A binder for this site on a DUF3592 domain-containing protein from an unclassified Hymenobacter has to match two kinds of chemistry. The target's helices present greasy side chains bordered by charges, while its strands offer a tryptophan, lysines and polar backbone groups. All structures and binding outcomes here are computed predictions, and none has been tested by experiment.

The target sequence is MSGFWAAVREVWLEAPLKYTITLLGLSGFVGYGFYNYYVRGGKLRQQHHYAIATVYKTHWSLKSGKFADSRYTVLGREYEVSADADKLAGQQLVGRRFIVEFYPPDPTIDYLRLDIPVPDSIRAAPPGGWAQPPFYWPGD

The starting binder, a 90-residue minibinder with three helices, is SHPSKEDFAALSPSQQKKMNEIQRLSASTDAHAFRVGELFGEIAKLLAEPPSKENKAKIKAHVREIFELLHGMLIEIILEIITVEAFNND

Computed backbone of the complex, before any changes:
């Protein structure tokens, strides 16, 4: 392994500024992914409540993924959440309502469930959301 | 992933060009990542062999190619972000 690191150092010295910027830039993208999966996801898996998120627009992101942008309200404050909408291709999403899972101590930690549309019979969530699923859905 | 046929057809010609460029950049980034993996595999094989002047030179050449591929990936990611922003404002 020491021979490998010597090669890395020697190559890095051929263009130190270029390669440093490269590694820092790519590390930033990877670090963002790690934060979202392990830190934010961990809190949400620890506990979450349910609310109703309404899609207000769509946009496209990296790797040409279509995203649904939605809003929900917790205790009088509005929050935004987005999710990959590729499985809903061809559907009109604006105005549709879906379940959002959110972390009650900090609702900016949330997860939009585009696989769980909210029935029209359910008109609103409580101000703090539901602690338990407000209706039956398959998948657990 | 890439848009459905319905979603793509609903785009303007300008938006379609931008979506095609986003897909091209995504595919290129994936190809760079795959090649980086191959080069790490080749380096591992060379490190398992007895040290030699020739093997050291091969390892260094592979490391250089990895650095260049990573640089290209960073540039492609930045270009894709710019193109996505242009697409969403189109």
């Amino acid at each position: 392994m020491s021979g490998f690191w010597a090669a890395v150092r020697e190559v890095w010295l051929e263009a130190p500024l270029k390669y440093t910027i490269t590694l820092l830039g790519l590390s930033g993208f990877v670090g963002y992914g790690f934060y979202n999966y392990y830190v934010r996801g961990g809190k949400l898996r620890q506990q979450h409540h349910y609310a109703i998120a309404t899609v207000y627009k769509t946009h496209w992101s990296l790797k040409s993924g279509k995203f649904a942008d939605s809003r929900y309200t917790v205790l009088g404050r509005e929050y935004e959440v987005s999710a990959d909408a590729d499985k809903l291709a061809g559907q009109q999403l604006v105005g549709r309502r879906f379940i959002v899972e959110f972390y009650p101590p900090d609702p900016t930690i949330d997860y939009l469930r585009l696989d769980i549309p909210v029935p029209d019979s359910i008109r609103a969530a409580p101000p703090g959301g539901w602690a338990q699923p407000p209706f039956y859905w398959p998948g657990d | 992933s890439h848009p459905s046929k319905e979603d793509f057809a609903a785009l303007s010609p300008s938006q379609q060009k931008k979506m095609n460029e986003i897909q091209r950049l995504s595919a290129s980034t994936d190809a760079h990542a795959f090649r980086v993996g191959e080069l790490f595999g080749e380096i591992a094989k060379l490190l398992a062999e007895p040290p030699s002047k020739e093997n050291k030179a091969k390892i260094k050449a592979h490391v250089r190619e990895i650095f260049e591929l990573l640089h290209g990936m960073l540039i492609e990611i930045i270009l894709e972000i710019i193109t996505v922003e242009a697409f969403n404002n189109d």

Each mutant is made from, and compared with, the parent sequence, meaning the best design so far.

Is this binder improved by D7E+F67M? It appears not; predicted binding is about the same. The binder's Glu7, in helix 1, keeps the aspartate's salt bridge to target Lys66 and its contact with Trp60. In helix 3, Met67 still meets target Val11, Trp12 and Tyr19 but loses Val8 and Leu23. A flexible hydrophobic chain seems an adequate substitute for the ring.

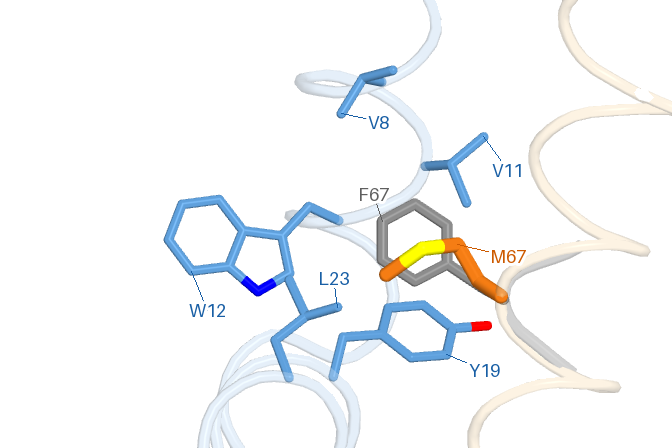
F67M is shown with target Val8, Val11, Trp12, Tyr19 and Leu23, with the old side chain gray, the new one orange and the target residues blue. Only one of the repeated predictions is pictured each time, with dashes for its possible hydrogen bonds; the text follows the consensus of the predictions, so the two can differ.

Does K56M+K60R favor binding or disfavor it? Neither, the prediction suggests. In binder helix 3, Met56 reaches target Gly3, where the lysine had no lasting partner. Arg60 preserves the salt bridge to target Glu10 but gives up Val11, so the charge pairing survives while small contacts are traded.

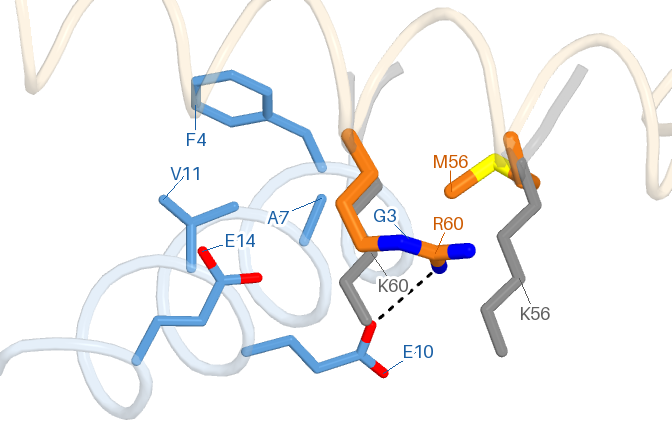
K56M+K60R is shown with target Gly3, Glu10, Val11 and their neighbors.

H2Q+S26Y makes a better binder than the parent sequence: agree or disagree? Disagree; the two are modelled as about equal. Binder loop position 2 only grazes the target either way. In helix 2, Tyr26 exchanges the serine's contact with target Lys63 for packing and a backbone hydrogen bond at Leu62. Losses elsewhere, including binder Ser1's hydrogen bonds to target Lys63 and Ser64, may offset this.

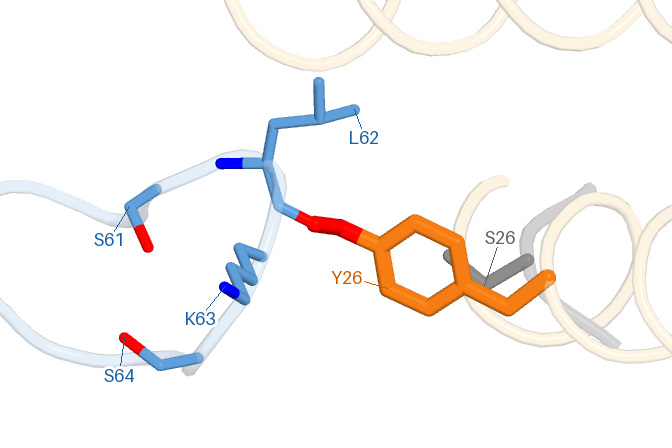
S26Y is shown with target Ser61, Leu62, Lys63 and Ser64.

Is it true, as a colleague thinks, that D30E+E80M weakens binding? No, computed binding is comparable. Glu30 in binder helix 2 drops the salt bridge to target Lys63. Met80 in helix 3 stays against target Leu62 but cannot keep the hydrogen bond to the Lys63 backbone. These polar links look dispensable here, perhaps because water competes for them.

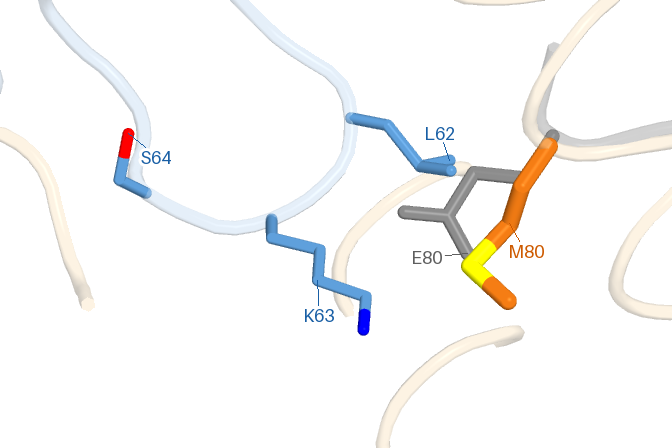
E80M is shown with target Leu62, Lys63 and Ser64.

How does L47I+L74Y look for binding? Unremarkable, with little predicted change. Ile47 in binder helix 2 rests against target Phe4 as leucine did. Tyr74 in helix 3 retains target Ile21, Thr22, Gly25 and Leu26 and adds Phe29. There is apparently room for a ring, but no clear reward.

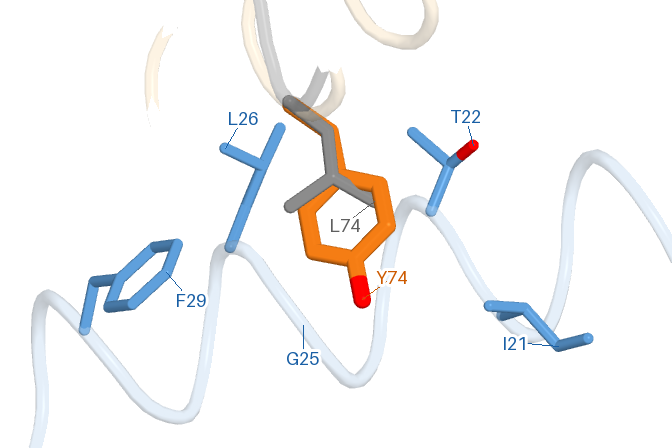
L74Y is shown with target Ile21, Thr22, Gly25, Leu26 and Phe29.

Is the binder improved by E6S+L47F? Apparently not; the prediction hardly moves. Binder position 6, in helix 1, only brushes target Gly90 before and after, and Phe47 takes over the leucine's contact with target Phe4. Position 47 seems to accept several hydrophobic shapes.

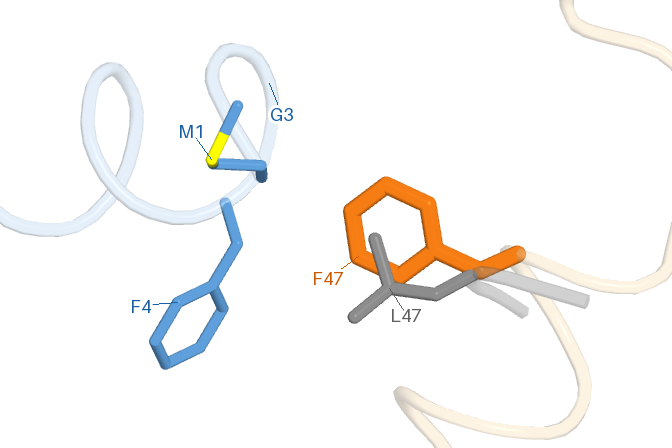
L47F is shown with target Met1, Gly3 and Phe4.

Does R64E+I77L help binding or hinder it? Neither, as modelled. In binder helix 3, Glu64 turns a salt bridge with target Glu14 into a meeting of like charges. However, binder Lys60 now pairs with that glutamate, which may soften the cost. Further along the helix, Leu77 contacts target Phe29 as isoleucine did.

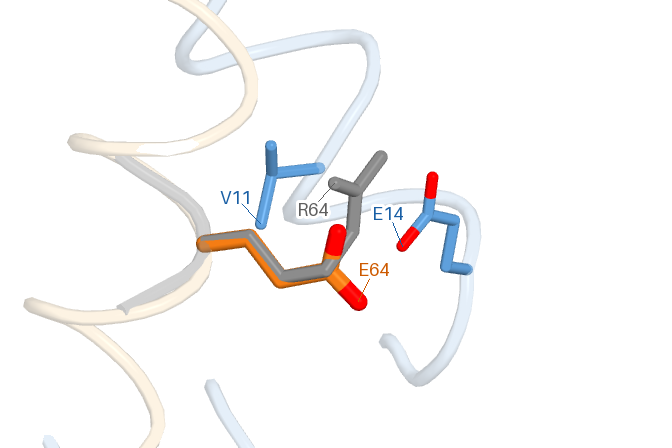
R64E is shown with target Val11 and Glu14.

Would you agree that I77L+N88W outperforms the parent sequence? Yes, it is predicted to bind better, and it becomes the new parent. Binder Leu77 stays against target Phe29. Near the end of helix 3, Trp88 lies against target His59, replacing the asparagine's hydrogen bond to the Trp60 backbone, while binder Ser1 loses its original hydrogen bonds. Better nonpolar fit could explain the gain, but neither mutation can be credited alone.

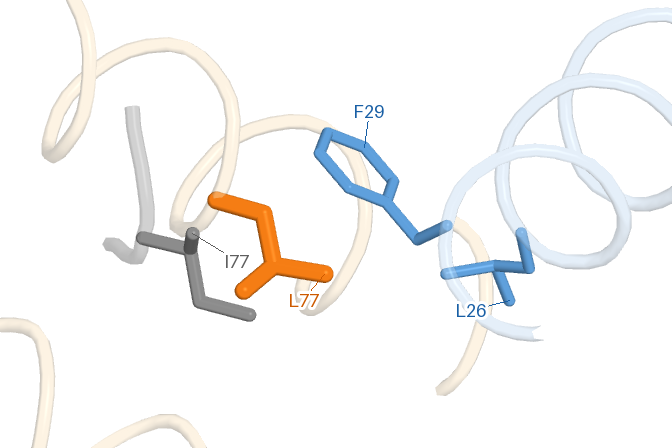
I77L is shown with target Leu26 and Phe29.

A colleague expects F67E+F87M to bind more poorly than the parent sequence; is that so? Yes, predicted binding is far worse. Binder Glu67 keeps target Val11 and Tyr19 but loses Val8, Trp12 and Leu23. Met87, in helix 3, gains a contact with target Trp60 that Phe87 lacks in this parent. Since methionine is tolerated at 67, the likely problem is placing a charge among greasy residues.

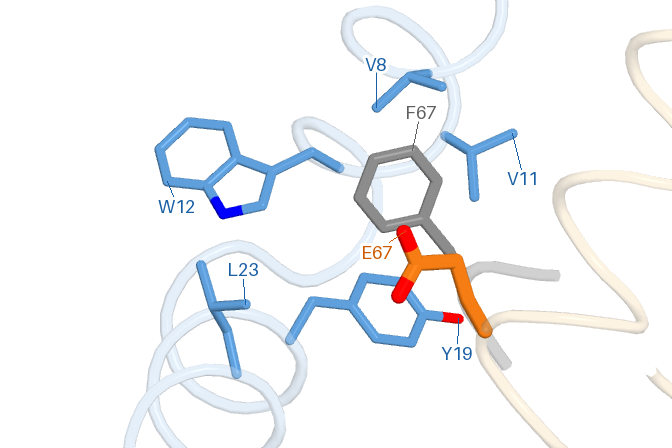
F67E is shown with target Val8, Val11, Trp12, Tyr19 and Leu23.

How does S1H+H71N look? Much like the parent in computed binding. At the binder's amino terminus, His1 stays beside target Ser64 but hydrogen-bonds to Asp86 instead of the Ser64 backbone. Asn71 in helix 3 keeps the histidine's contact with target Lys18 and hydrogen bond to Thr22, so an amide seems able to do the same job.

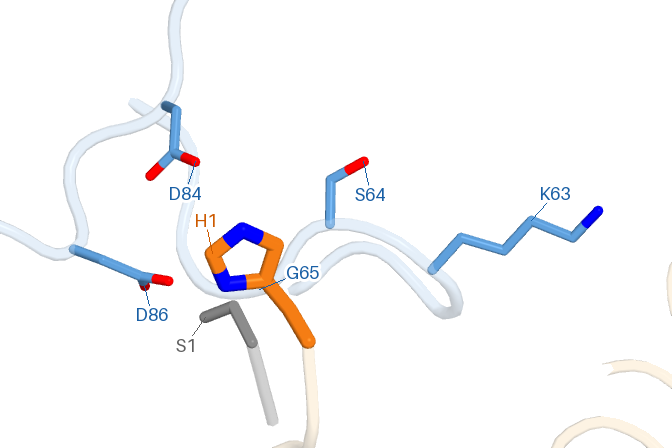
S1H is shown with target Lys63, Ser64, Gly65, Asp84 and Asp86.

Is the binder improved by E68Q+L70I? It appears not; predicted binding worsens. In binder helix 3, Glu68 forms a salt bridge with target Lys18 and a hydrogen bond with Tyr19, whereas neutral Gln68 merely skims Tyr19. Ile70 keeps target Leu26 and adds Thr22, but binder Leu74 loses target Ile21 and Phe29. Both the missing charge and the altered packing are plausible causes.

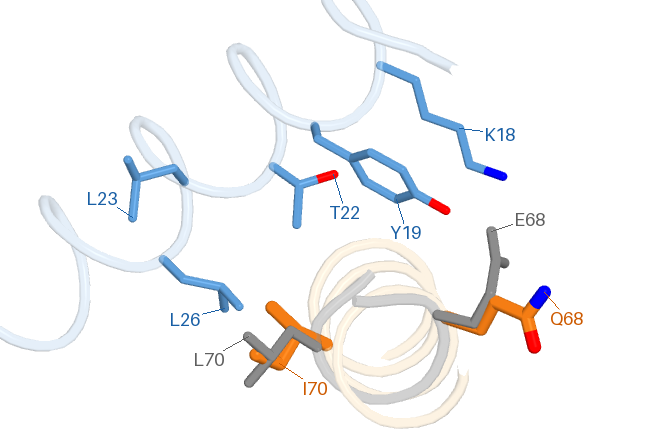
E68Q+L70I is shown with target Lys18, Tyr19, Thr22, Leu23 and Leu26.

Does M73S+V84L favor binding or disfavor it? Neither, by prediction. In binder helix 3, Ser73 gives up the methionine's faint contact with target Leu26, and Leu84 meets target Leu62 more loosely than valine did. Both contacts seem to matter little in this parent.

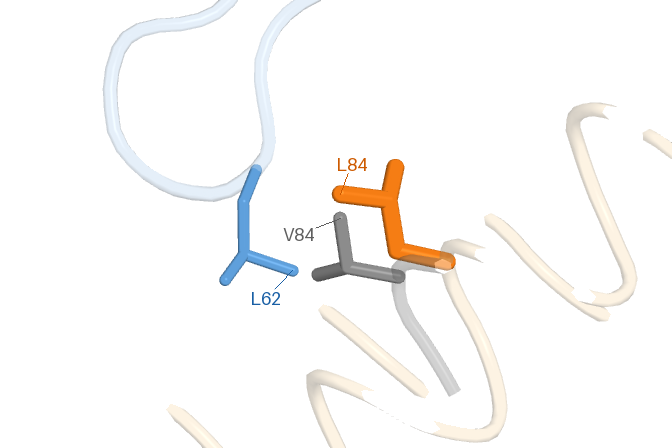
V84L is shown with target Leu62.

F87L+W88N makes a better binder than the parent sequence: agree or disagree? Agree; predicted binding is far better, and this mutant becomes the parent. Binder Leu87 settles against target Trp60, where phenylalanine had no stable contact. The restored Asn88 touches target His59 and Trp60 and again hydrogen-bonds to the Trp60 backbone. Binder Ser1 also recovers its original bonds to target Lys63, Ser64 and Asp86. The smaller pair may let the helix end sit more snugly on the strand.

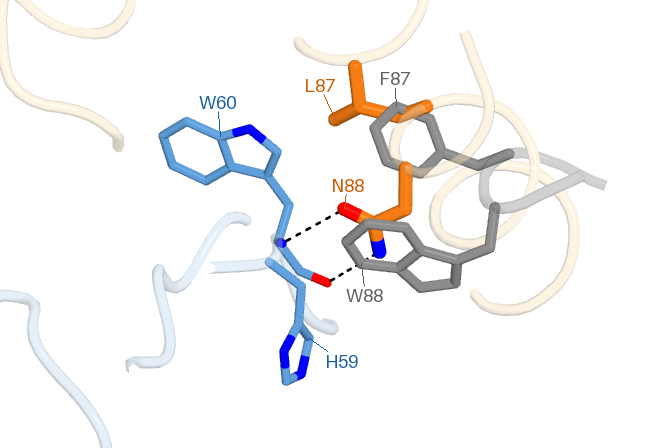
F87L+W88N is shown with target His59 and Trp60.

Is a colleague justified in suspecting that H71N+E80D weakens binding? Yes, the modelled binding is worse. Binder Asn71 again keeps target Lys18 and Thr22. The shorter Asp80 still touches target Leu62 but misses the hydrogen bond to the Lys63 backbone, and binder Ser26 also loses that lysine. Yet earlier mutants tolerate both Asn71 and the loss of this bond with Met80, so the contacts do not fully explain the decline.

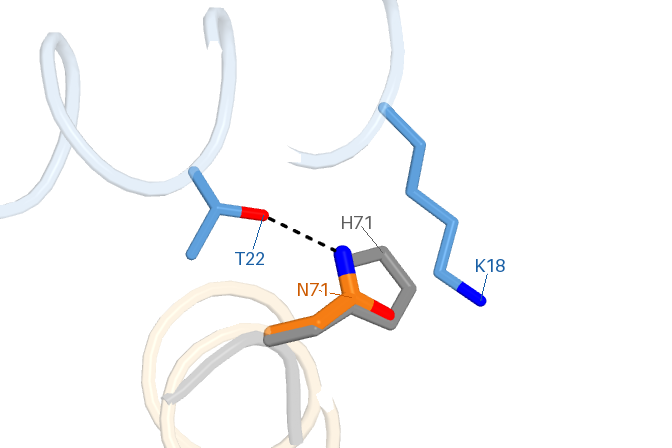
H71N is shown with target Lys18 and Thr22.

How does F67L+I81M look for binding? Unremarkable, with expected binding about level. Binder Leu67 holds target Val11, Trp12 and Tyr19 while losing Val8 and Leu23, just as methionine does. Met81 in helix 3 spans target Phe29 and Leu62 like the isoleucine it replaces. Hydrophobic character appears to matter more than exact shape.

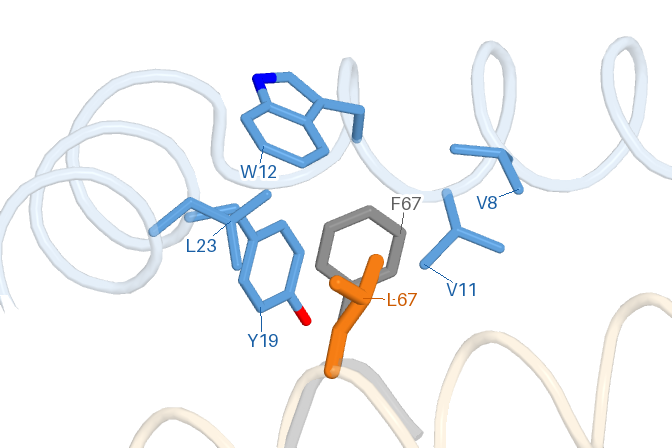
F67L is shown with target Val8, Val11, Trp12, Tyr19 and Leu23.

Is the binder improved by V63Q+L70V? It appears not; computed binding deteriorates. Val63 in binder helix 3 nestles among target Phe4, Ala7, Val8 and Val11, but Gln63 keeps only Phe4, adding a hydrogen bond to its backbone. The shorter Val70 scarcely reaches target Leu26, and binder Leu74 loses target Ile21 and Leu26. The new bond probably cannot repay the lost hydrophobic packing.

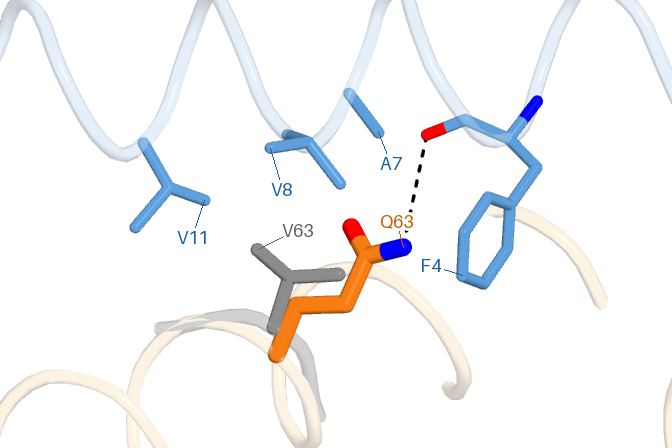
V63Q is shown with target Phe4, Ala7, Val8 and Val11.

Does L77I+N88Y favor binding or disfavor it? It is predicted to disfavor it strongly. Binder Ile77 still contacts target Phe29. Tyr88 keeps target His59 and hydrogen-bonds to Lys57, but abandons Trp60 and its backbone bond. That loss may contribute, although Trp88 also lacks the bond in a mutant that improves with Leu77. The return to isoleucine, or the different neighbor at 87, may therefore matter too.

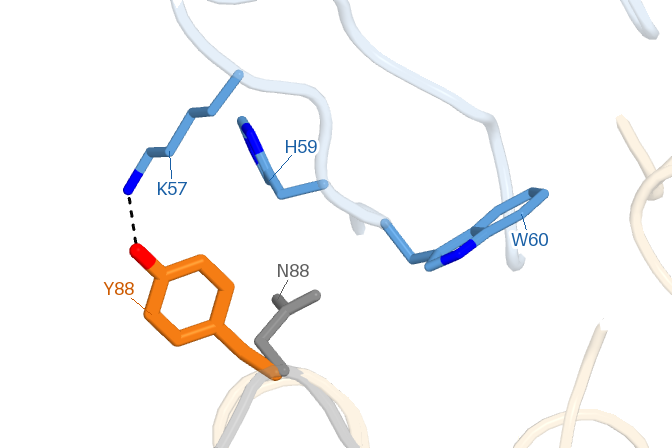
N88Y is shown with target Lys57, His59 and Trp60.

The best design overall carries I77L+F87L relative to the start, with position 88 back at asparagine. It is predicted to bind far better than the starting binder, and its interface is modelled with confidence.

Its sequence is SHPSKEDFAALSPSQQKKMNEIQRLSASTDAHAFRVGELFGEIAKLLAEPPSKENKAKIKAHVREIFELLHGMLIELILEIITVEALNND

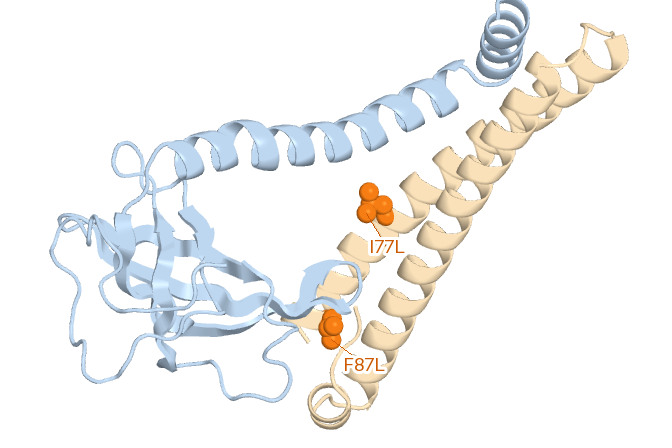
The whole final complex is shown with the target pale blue, the binder pale orange and the side chains changed by I77L+F87L as orange spheres.

Against this target, the predictions favor a hydrophobic stripe along binder helix 3. Val63 and Phe67 cover the patch around target Val8 and Val11, while Leu70, Leu74, Leu77 and Ile81 follow the surface past target Leu26 and Phe29. Nonpolar or aromatic swaps are tolerated at 67, 74 and 81. Beside the stripe, the favored designs keep Glu68 facing target Lys18 and Tyr19, and a hydrogen-bonding side chain at 71 facing target Thr22. At the strand, they pair Leu87 against target Trp60 with Asn88 bonded to its backbone.

Because the mutations come in pairs, the warnings are inferences. The predictions argue against an acidic side chain at binder position 67, a polar residue at 63 with a smaller one at 70, and a neutral 68 with isoleucine at 70. They also disfavor Asp80 alongside Asn71, and Tyr88 alongside Ile77.